The starting design is an 89-residue minibinder that sits with its second and third helices against a SpoIIAA-like protein from Pontibacter. All structures and binding effects described here are computed, and none has been measured.

Target sequence: MLSVHKNQEQLVHSSDYLEIKVNVKDRVLISDWQGWLDTTKGHSGCTKILELVNEFKITKILNDNSKVTGHSGDTTWMAKVWTPGLREAGVQYFAWVYSYEFFTQLEIDNTIDRSTGIAMRTFFIQEDARQWLQQF

Starting binder sequence: GKLKFTPEEEELLDKIEKLGKELAKENGINYKKMFPITRENGDEYFGTAMELLIYRLYRLSKLYKYMTPEQKEKFLEIRATLRRLYKQQ

The binder covers a patch rich in aromatic side chains. Its Ile54, Leu82 and Tyr86 gather around a target helix bearing Phe102, Phe103 and Leu106. Two target loop residues are also enclosed: Tyr100 by binder Tyr58, Ser61 and Lys62, and Phe124 by binder Tyr64, Phe75 and Leu76. Binder Arg79 and Arg83 supply the charged contacts, both pairing with target Asp109. This design is the first reference, and each step is compared with the best design up to that point.

## Step 1: F75K

Binder Phe75, on helix 3, rests against target Phe124. Engineered into the reference, the F75K mutation is predicted to loosen binding. The variant cannot be placed reliably on the target, so its contacts are unknown. A flexible, charged lysine is probably a poor substitute for one phenyl ring meeting another.

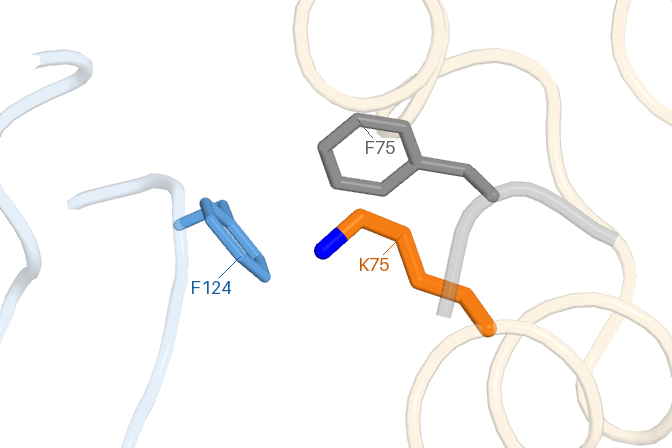
F75K beside target Phe124, with the old side chain in gray, the new one in orange and the target in blue. Each close-up shows one of several predicted models, with close polar atoms joined by dashes; a bond that most other predictions lack is treated as absent in the text.

## Step 2: R79E

Binder Arg79, on helix 3, hydrogen-bonds to target Tyr98 and Gln105, lies against Tyr98 and forms a salt bridge with Asp109. R79E renders the binder far less potent in the prediction. No dependable pose emerges, but reversing the charge would put a carboxylate near Asp109 and remove the hydrogen-bond donors.

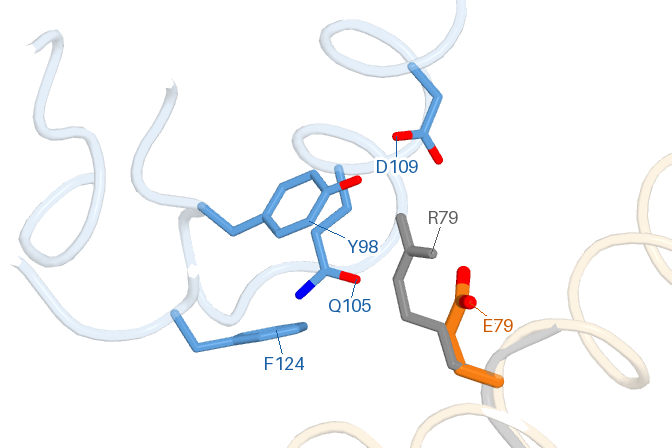
R79E laid onto the reference pose, with target Tyr98, Gln105, Asp109 and Phe124.

## Step 3: Y86P

Near the end of helix 3, binder Tyr86 covers target Phe102, Phe103 and Leu106. Relative to the reference, Y86P seems to disfavor modelled complex formation, and the binder's placement becomes uncertain. Proline both removes a broad aromatic surface and tends to disrupt a helix, and either could account for the loss.

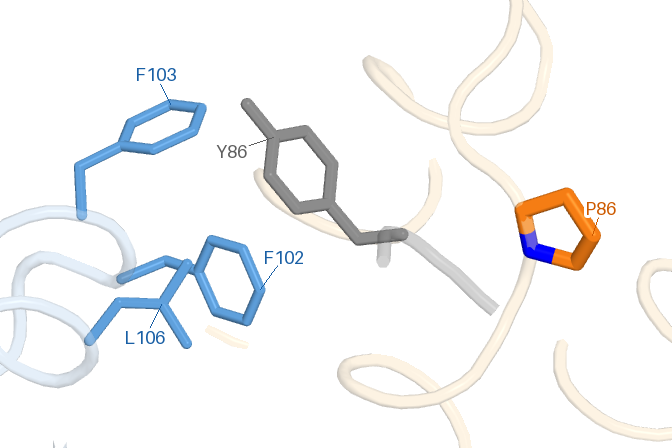
Y86P overlaid on the reference pose, near target Phe102, Phe103 and Leu106.

## Step 4: I54K

Binder Ile54, on helix 2, touches target Phe102 and Phe103. With I54K, predicted affinity falls. There is no trustworthy complex to inspect, though burying an ammonium group beside two nonpolar rings is likely to be costly.

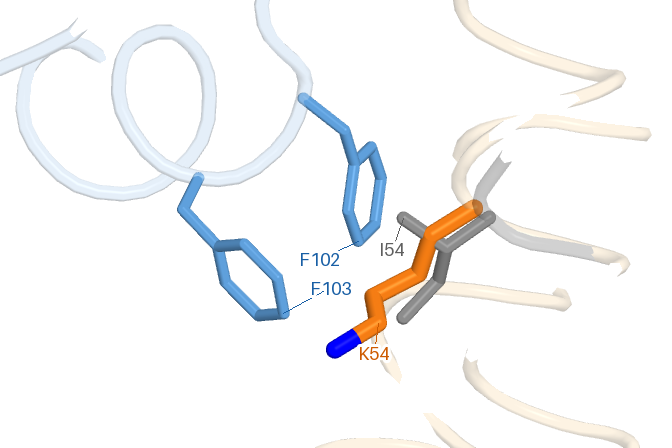
I54K with target Phe102 and Phe103.

## Step 5: R79I

This mutation puts a branched hydrocarbon in place of binder Arg79, the partner of target Tyr98, Gln105 and Asp109. Introduced into the reference, R79I weakens computed binding and leaves the pose unresolved. Isoleucine brings no negative charge, so repulsion is probably only part of the R79E result: arginine's own reach and polar contacts appear to matter.

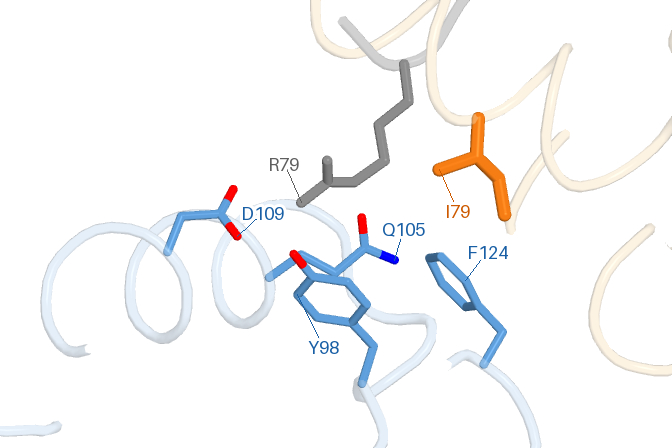
R79I among target Tyr98, Gln105, Asp109 and Phe124.

## Step 6: Y86R

Arginine replaces the ring that binder Tyr86 lays across target Phe102, Phe103 and Leu106. Y86R is expected to make the binder less potent, and it yields no clear binding arrangement. Since arginine suits a helix well, the simplest reading of this step and Y86P together is that the hydrophobic patch favors an aromatic cover.

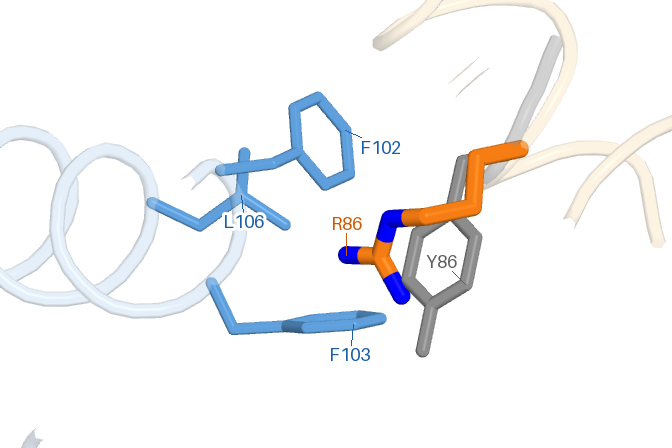
Y86R laid onto the reference pose, facing target Phe102, Phe103 and Leu106.

## Step 7: S61N

Binder Ser61 is a small polar residue on helix 2, in contact with target Tyr100. Relative to the reference, S61N seems to strongly favor complex formation in the prediction, and the variant becomes the reference.

Asn61 still meets Tyr100. Elsewhere, binder Arg79 gains contact with target Phe124, while binder Arg83 loses a salt bridge to target Asp113. The larger amide may fill the space beside the loop better, but these modest contact changes do not fully explain so large a gain.

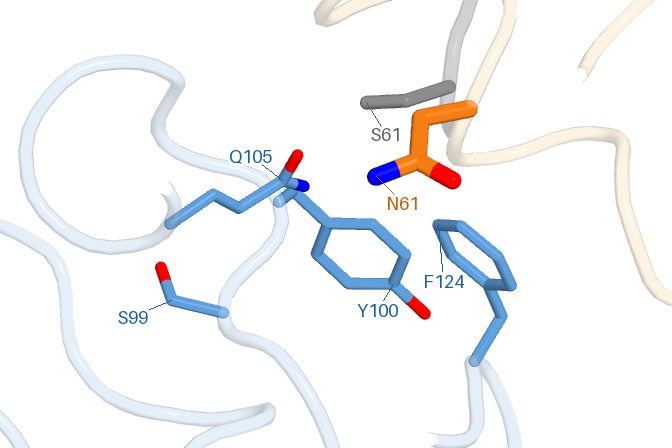
S61N with target Ser99, Tyr100, Gln105 and Phe124.

## Step 8: Y58L

Binder Tyr58, a turn along helix 2 from Asn61, also leans on target Tyr100. With Y58L, computed affinity falls sharply, and the binder finds no well-defined position. Leucine is hydrophobic but shorter and not flat, which suggests that this contact depends on the tyrosine's shape or its hydroxyl.

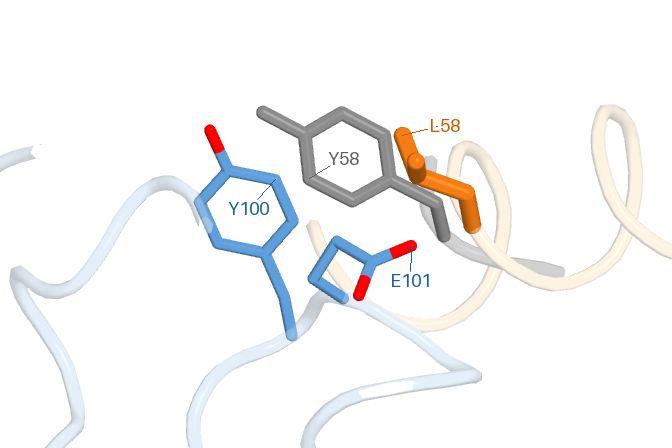
Y58L near target Tyr100 and Glu101.

## Step 9: I54W

Tryptophan takes the place of binder Ile54 beside target Phe102 and Phe103. Built into the reference, I54W greatly loosens predicted binding. Its contacts cannot be assigned with confidence, but the indole may be too bulky. Taken with I54K, this points to a site suited to a nonpolar side chain of moderate size.

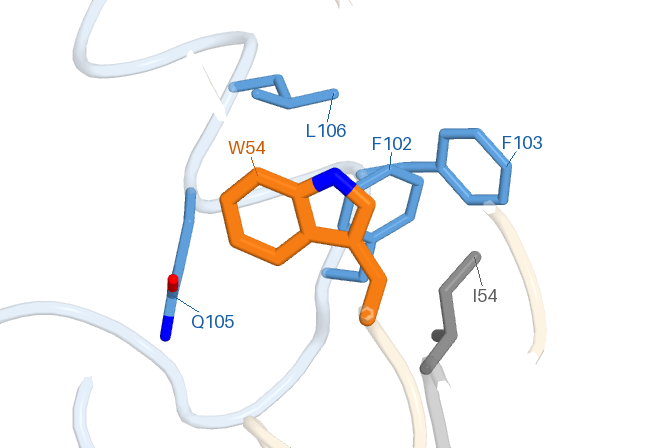
I54W with target Phe102, Phe103, Gln105 and Leu106.

## Step 10: R83W

In the current reference, binder Arg83 on helix 3 lies along target Phe102, Leu106 and Asp109, forming a salt bridge with the aspartate. R83W renders the modelled binder much less potent.

Trp83 keeps the contacts with Phe102 and Leu106 but loses Asp109, and binder Tyr86 comes away from Leu106. The ring probably gives up a useful charge pair while also disturbing its neighbor.

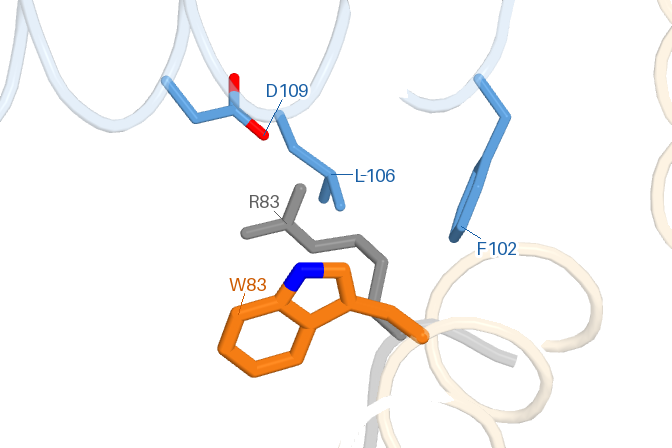
R83W beside target Phe102, Leu106 and Asp109.

## Step 11: L23V

Binder Leu23 belongs to helix 1 and makes no persistent contact with the target. Relative to the reference, L23V seems to leave predicted complex formation essentially unaffected. Val23 also stays off the interface, which plausibly explains why this conservative swap matters little. The reference keeps leucine.

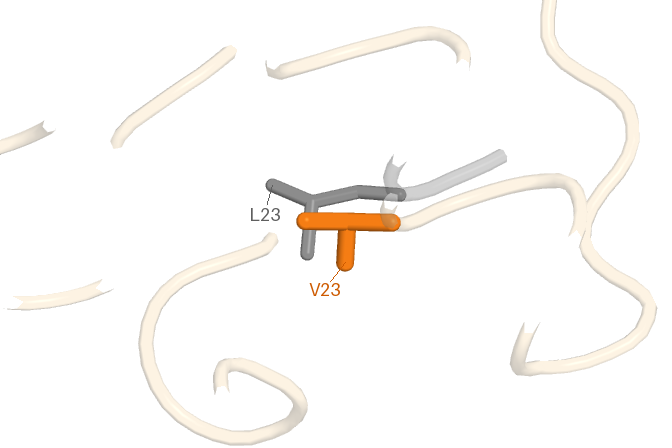
L23V, with no target residue near enough to draw.

## Step 12: R79Q

Binder Arg79 now touches target Phe124 as well as Tyr98, Gln105 and Asp109. With R79Q, expected affinity drops steeply, and no reliable complex is obtained. Glutamine can donate hydrogen bonds but is shorter and neutral. Alongside the glutamate and isoleucine results, this suggests that the site relies on a long side chain with a positive tip.

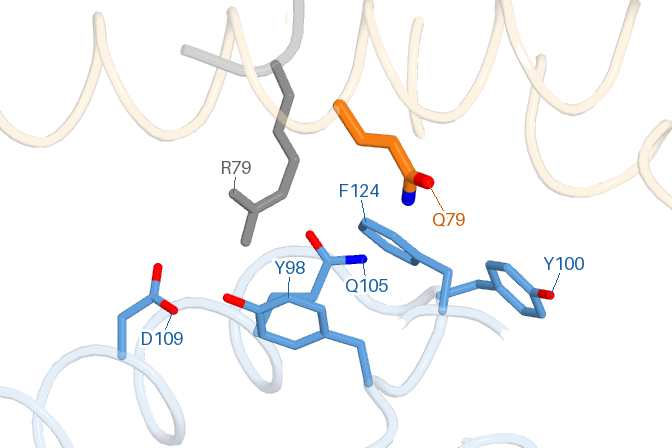
R79Q among target Tyr98, Tyr100, Gln105, Asp109 and Phe124.

## Step 13: F75Y

This mutation adds a hydroxyl to binder Phe75, the ring that meets target Phe124. Engineered into the reference, F75Y is predicted to loosen binding substantially. The pose is too uncertain to show why. One possibility is that the hydroxyl enters a snug space with no room or hydrogen-bond partner for it.

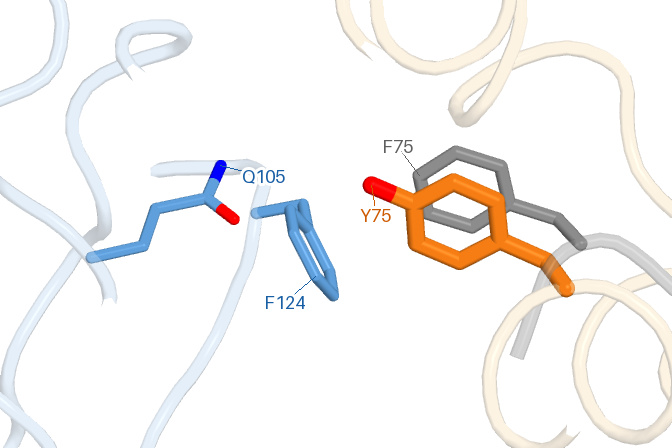
F75Y near target Gln105 and Phe124.

## Step 14: F75I

Here binder Phe75 gives way to an aliphatic side chain opposite target Phe124. F75I leaves the binder far less potent by prediction, again without a settled pose. Hydrophobicity alone appears insufficient. With lysine, tyrosine and isoleucine all disfavored, the position seems fitted to a plain phenyl ring.

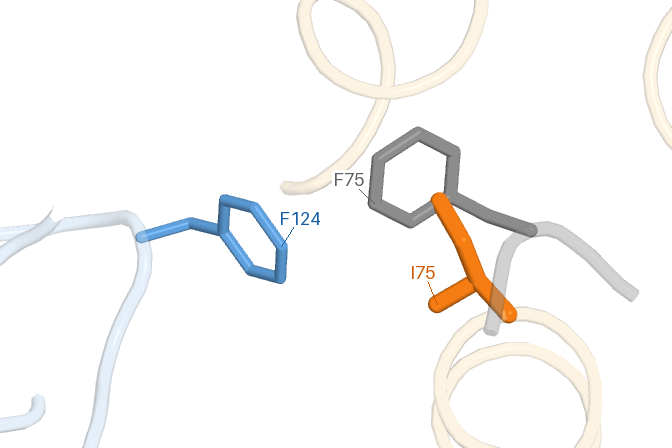
F75I opposite target Phe124.

## Step 15: R83K

Lysine retains the positive charge of binder Arg83, which contacts target Phe102 and Leu106 and pairs with Asp109. Relative to the reference, R83K seems to favor computed complex formation by a wide margin. It joins S61N in the new reference.

Lys83 keeps the salt bridge and the packing on Phe102 and Leu106. Further away, binder Phe35 reaches target Tyr100, and binder Tyr58 gains a hydrogen bond to target Glu101 and contact with Phe102. A slimmer cation may let the surfaces settle together while preserving the charge pair that tryptophan loses.

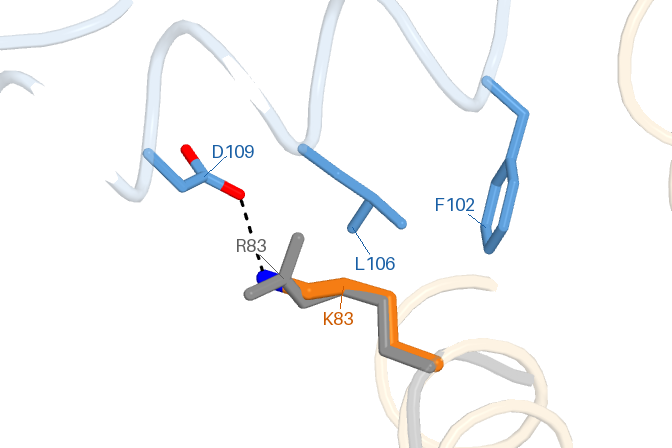
R83K with target Phe102, Leu106 and Asp109.

## Step 16: K72Y

Binder Lys72, early in helix 3, only grazes target Asp128. With K72Y, modelled affinity falls a long way, and the binder's orientation is left in doubt. So faint a contact hardly explains the size of the loss, although lysine may offer a longer-range attraction to the aspartate that tyrosine cannot.

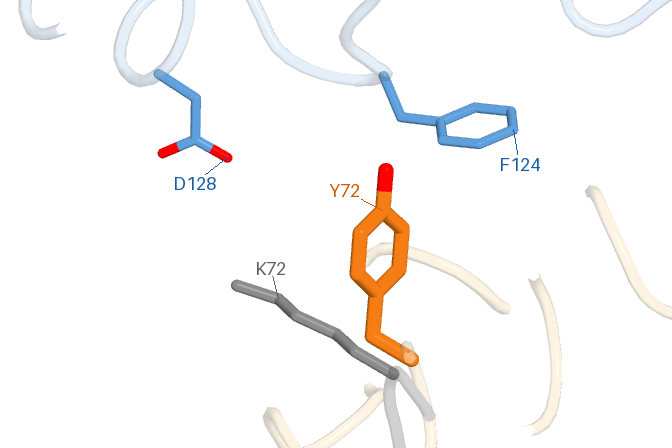
K72Y near target Phe124 and Asp128.

## Step 17: L57Y

Binder Leu57, on helix 2, makes marginal contact with target Phe102. Added to the reference, L57Y tightens predicted binding, and it is carried forward with S61N and R83K.

Tyr57 presses against target Phe102 and Gln105 and hydrogen-bonds to the latter, while binder Lys72 forms a salt bridge with target Asp128. The contacts that binder Phe35 and Tyr58 gain in step 15 disappear. The trade is probably favorable because tyrosine reaches further than leucine and can serve both an aromatic and a polar neighbor.

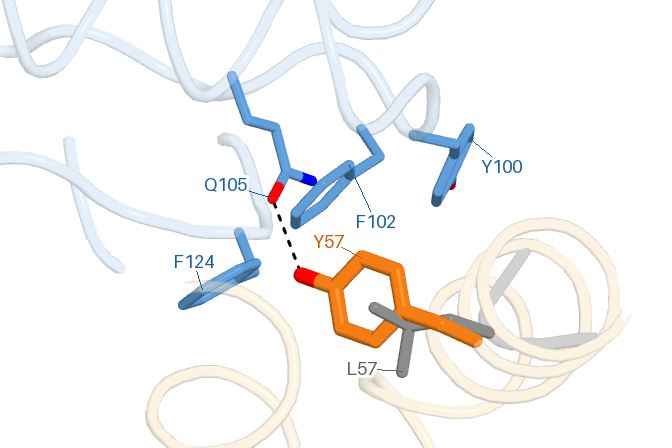
L57Y among target Tyr100, Phe102, Gln105 and Phe124.

## Step 18: L82F

Binder Leu82, on helix 3, sits against target Phe102. L82F is predicted to render the binder less potent, so leucine stays. Phe82 still touches Phe102, but binder Ile54 no longer does, and the salt bridge from binder Lys72 to target Asp128 is lost. The larger ring may hold its own contact while nudging the rest of the interface out of place.

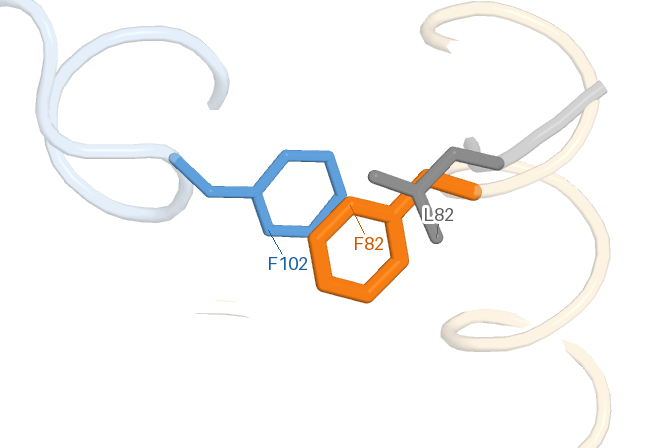
L82F beside target Phe102.

## The final design

The best design in the series is the reference from step 17, carrying L57Y, S61N and R83K. Its predicted binding is far better than that of the start, and its interface is modelled with confidence.

Final binder sequence: GKLKFTPEEEELLDKIEKLGKELAKENGINYKKMFPITRENGDEYFGTAMELLIYRYYRLNKLYKYMTPEQKEKFLEIRATLKRLYKQQ

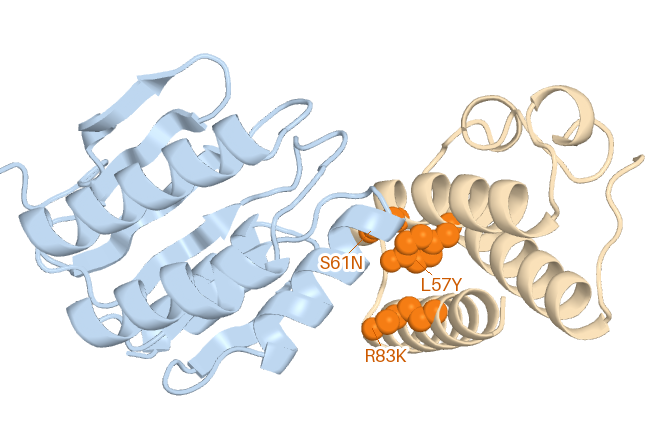
The whole final complex, with the target in pale blue, the binder in pale orange and the side chains changed by L57Y, S61N and R83K as orange spheres.

## What the target wants from a binder

The predictions favor closely fitted nonpolar side chains around target Phe102, Phe103 and Leu106: medium-sized ones at binder positions 54 and 82, and a tyrosine at 86. At target Phe124 they favor phenylalanine at binder position 75. Binder Tyr64 and Leu76 share that contact, with Tyr64 also meeting target Ile125, but neither is varied here. Target Tyr100 is best served by binder Tyr58 and Asn61, alongside the untested Lys62.

The target's polar residues call for reach and positive charge. Binder Arg79 ties together target Tyr98, Gln105 and Asp109, and no replacement tried matches it. At binder position 83, lysine is the preferred partner for Asp109, so the better cation has to be judged site by site. Binder Lys72 complements target Asp128, and binder Tyr57 spans target Phe102 and Gln105.

The predictions argue against removing the positive charge at binder positions 72, 79 or 83, introducing one at 54, 75 or 86, and placing proline at 86. They also disfavor bulky rings at 54, 82 and 83, aliphatic replacements for the rings at 58 and 75, and even an added hydroxyl at 75. Extra size is favored only at 57 and 61, where the original side chain is either barely engaged or small.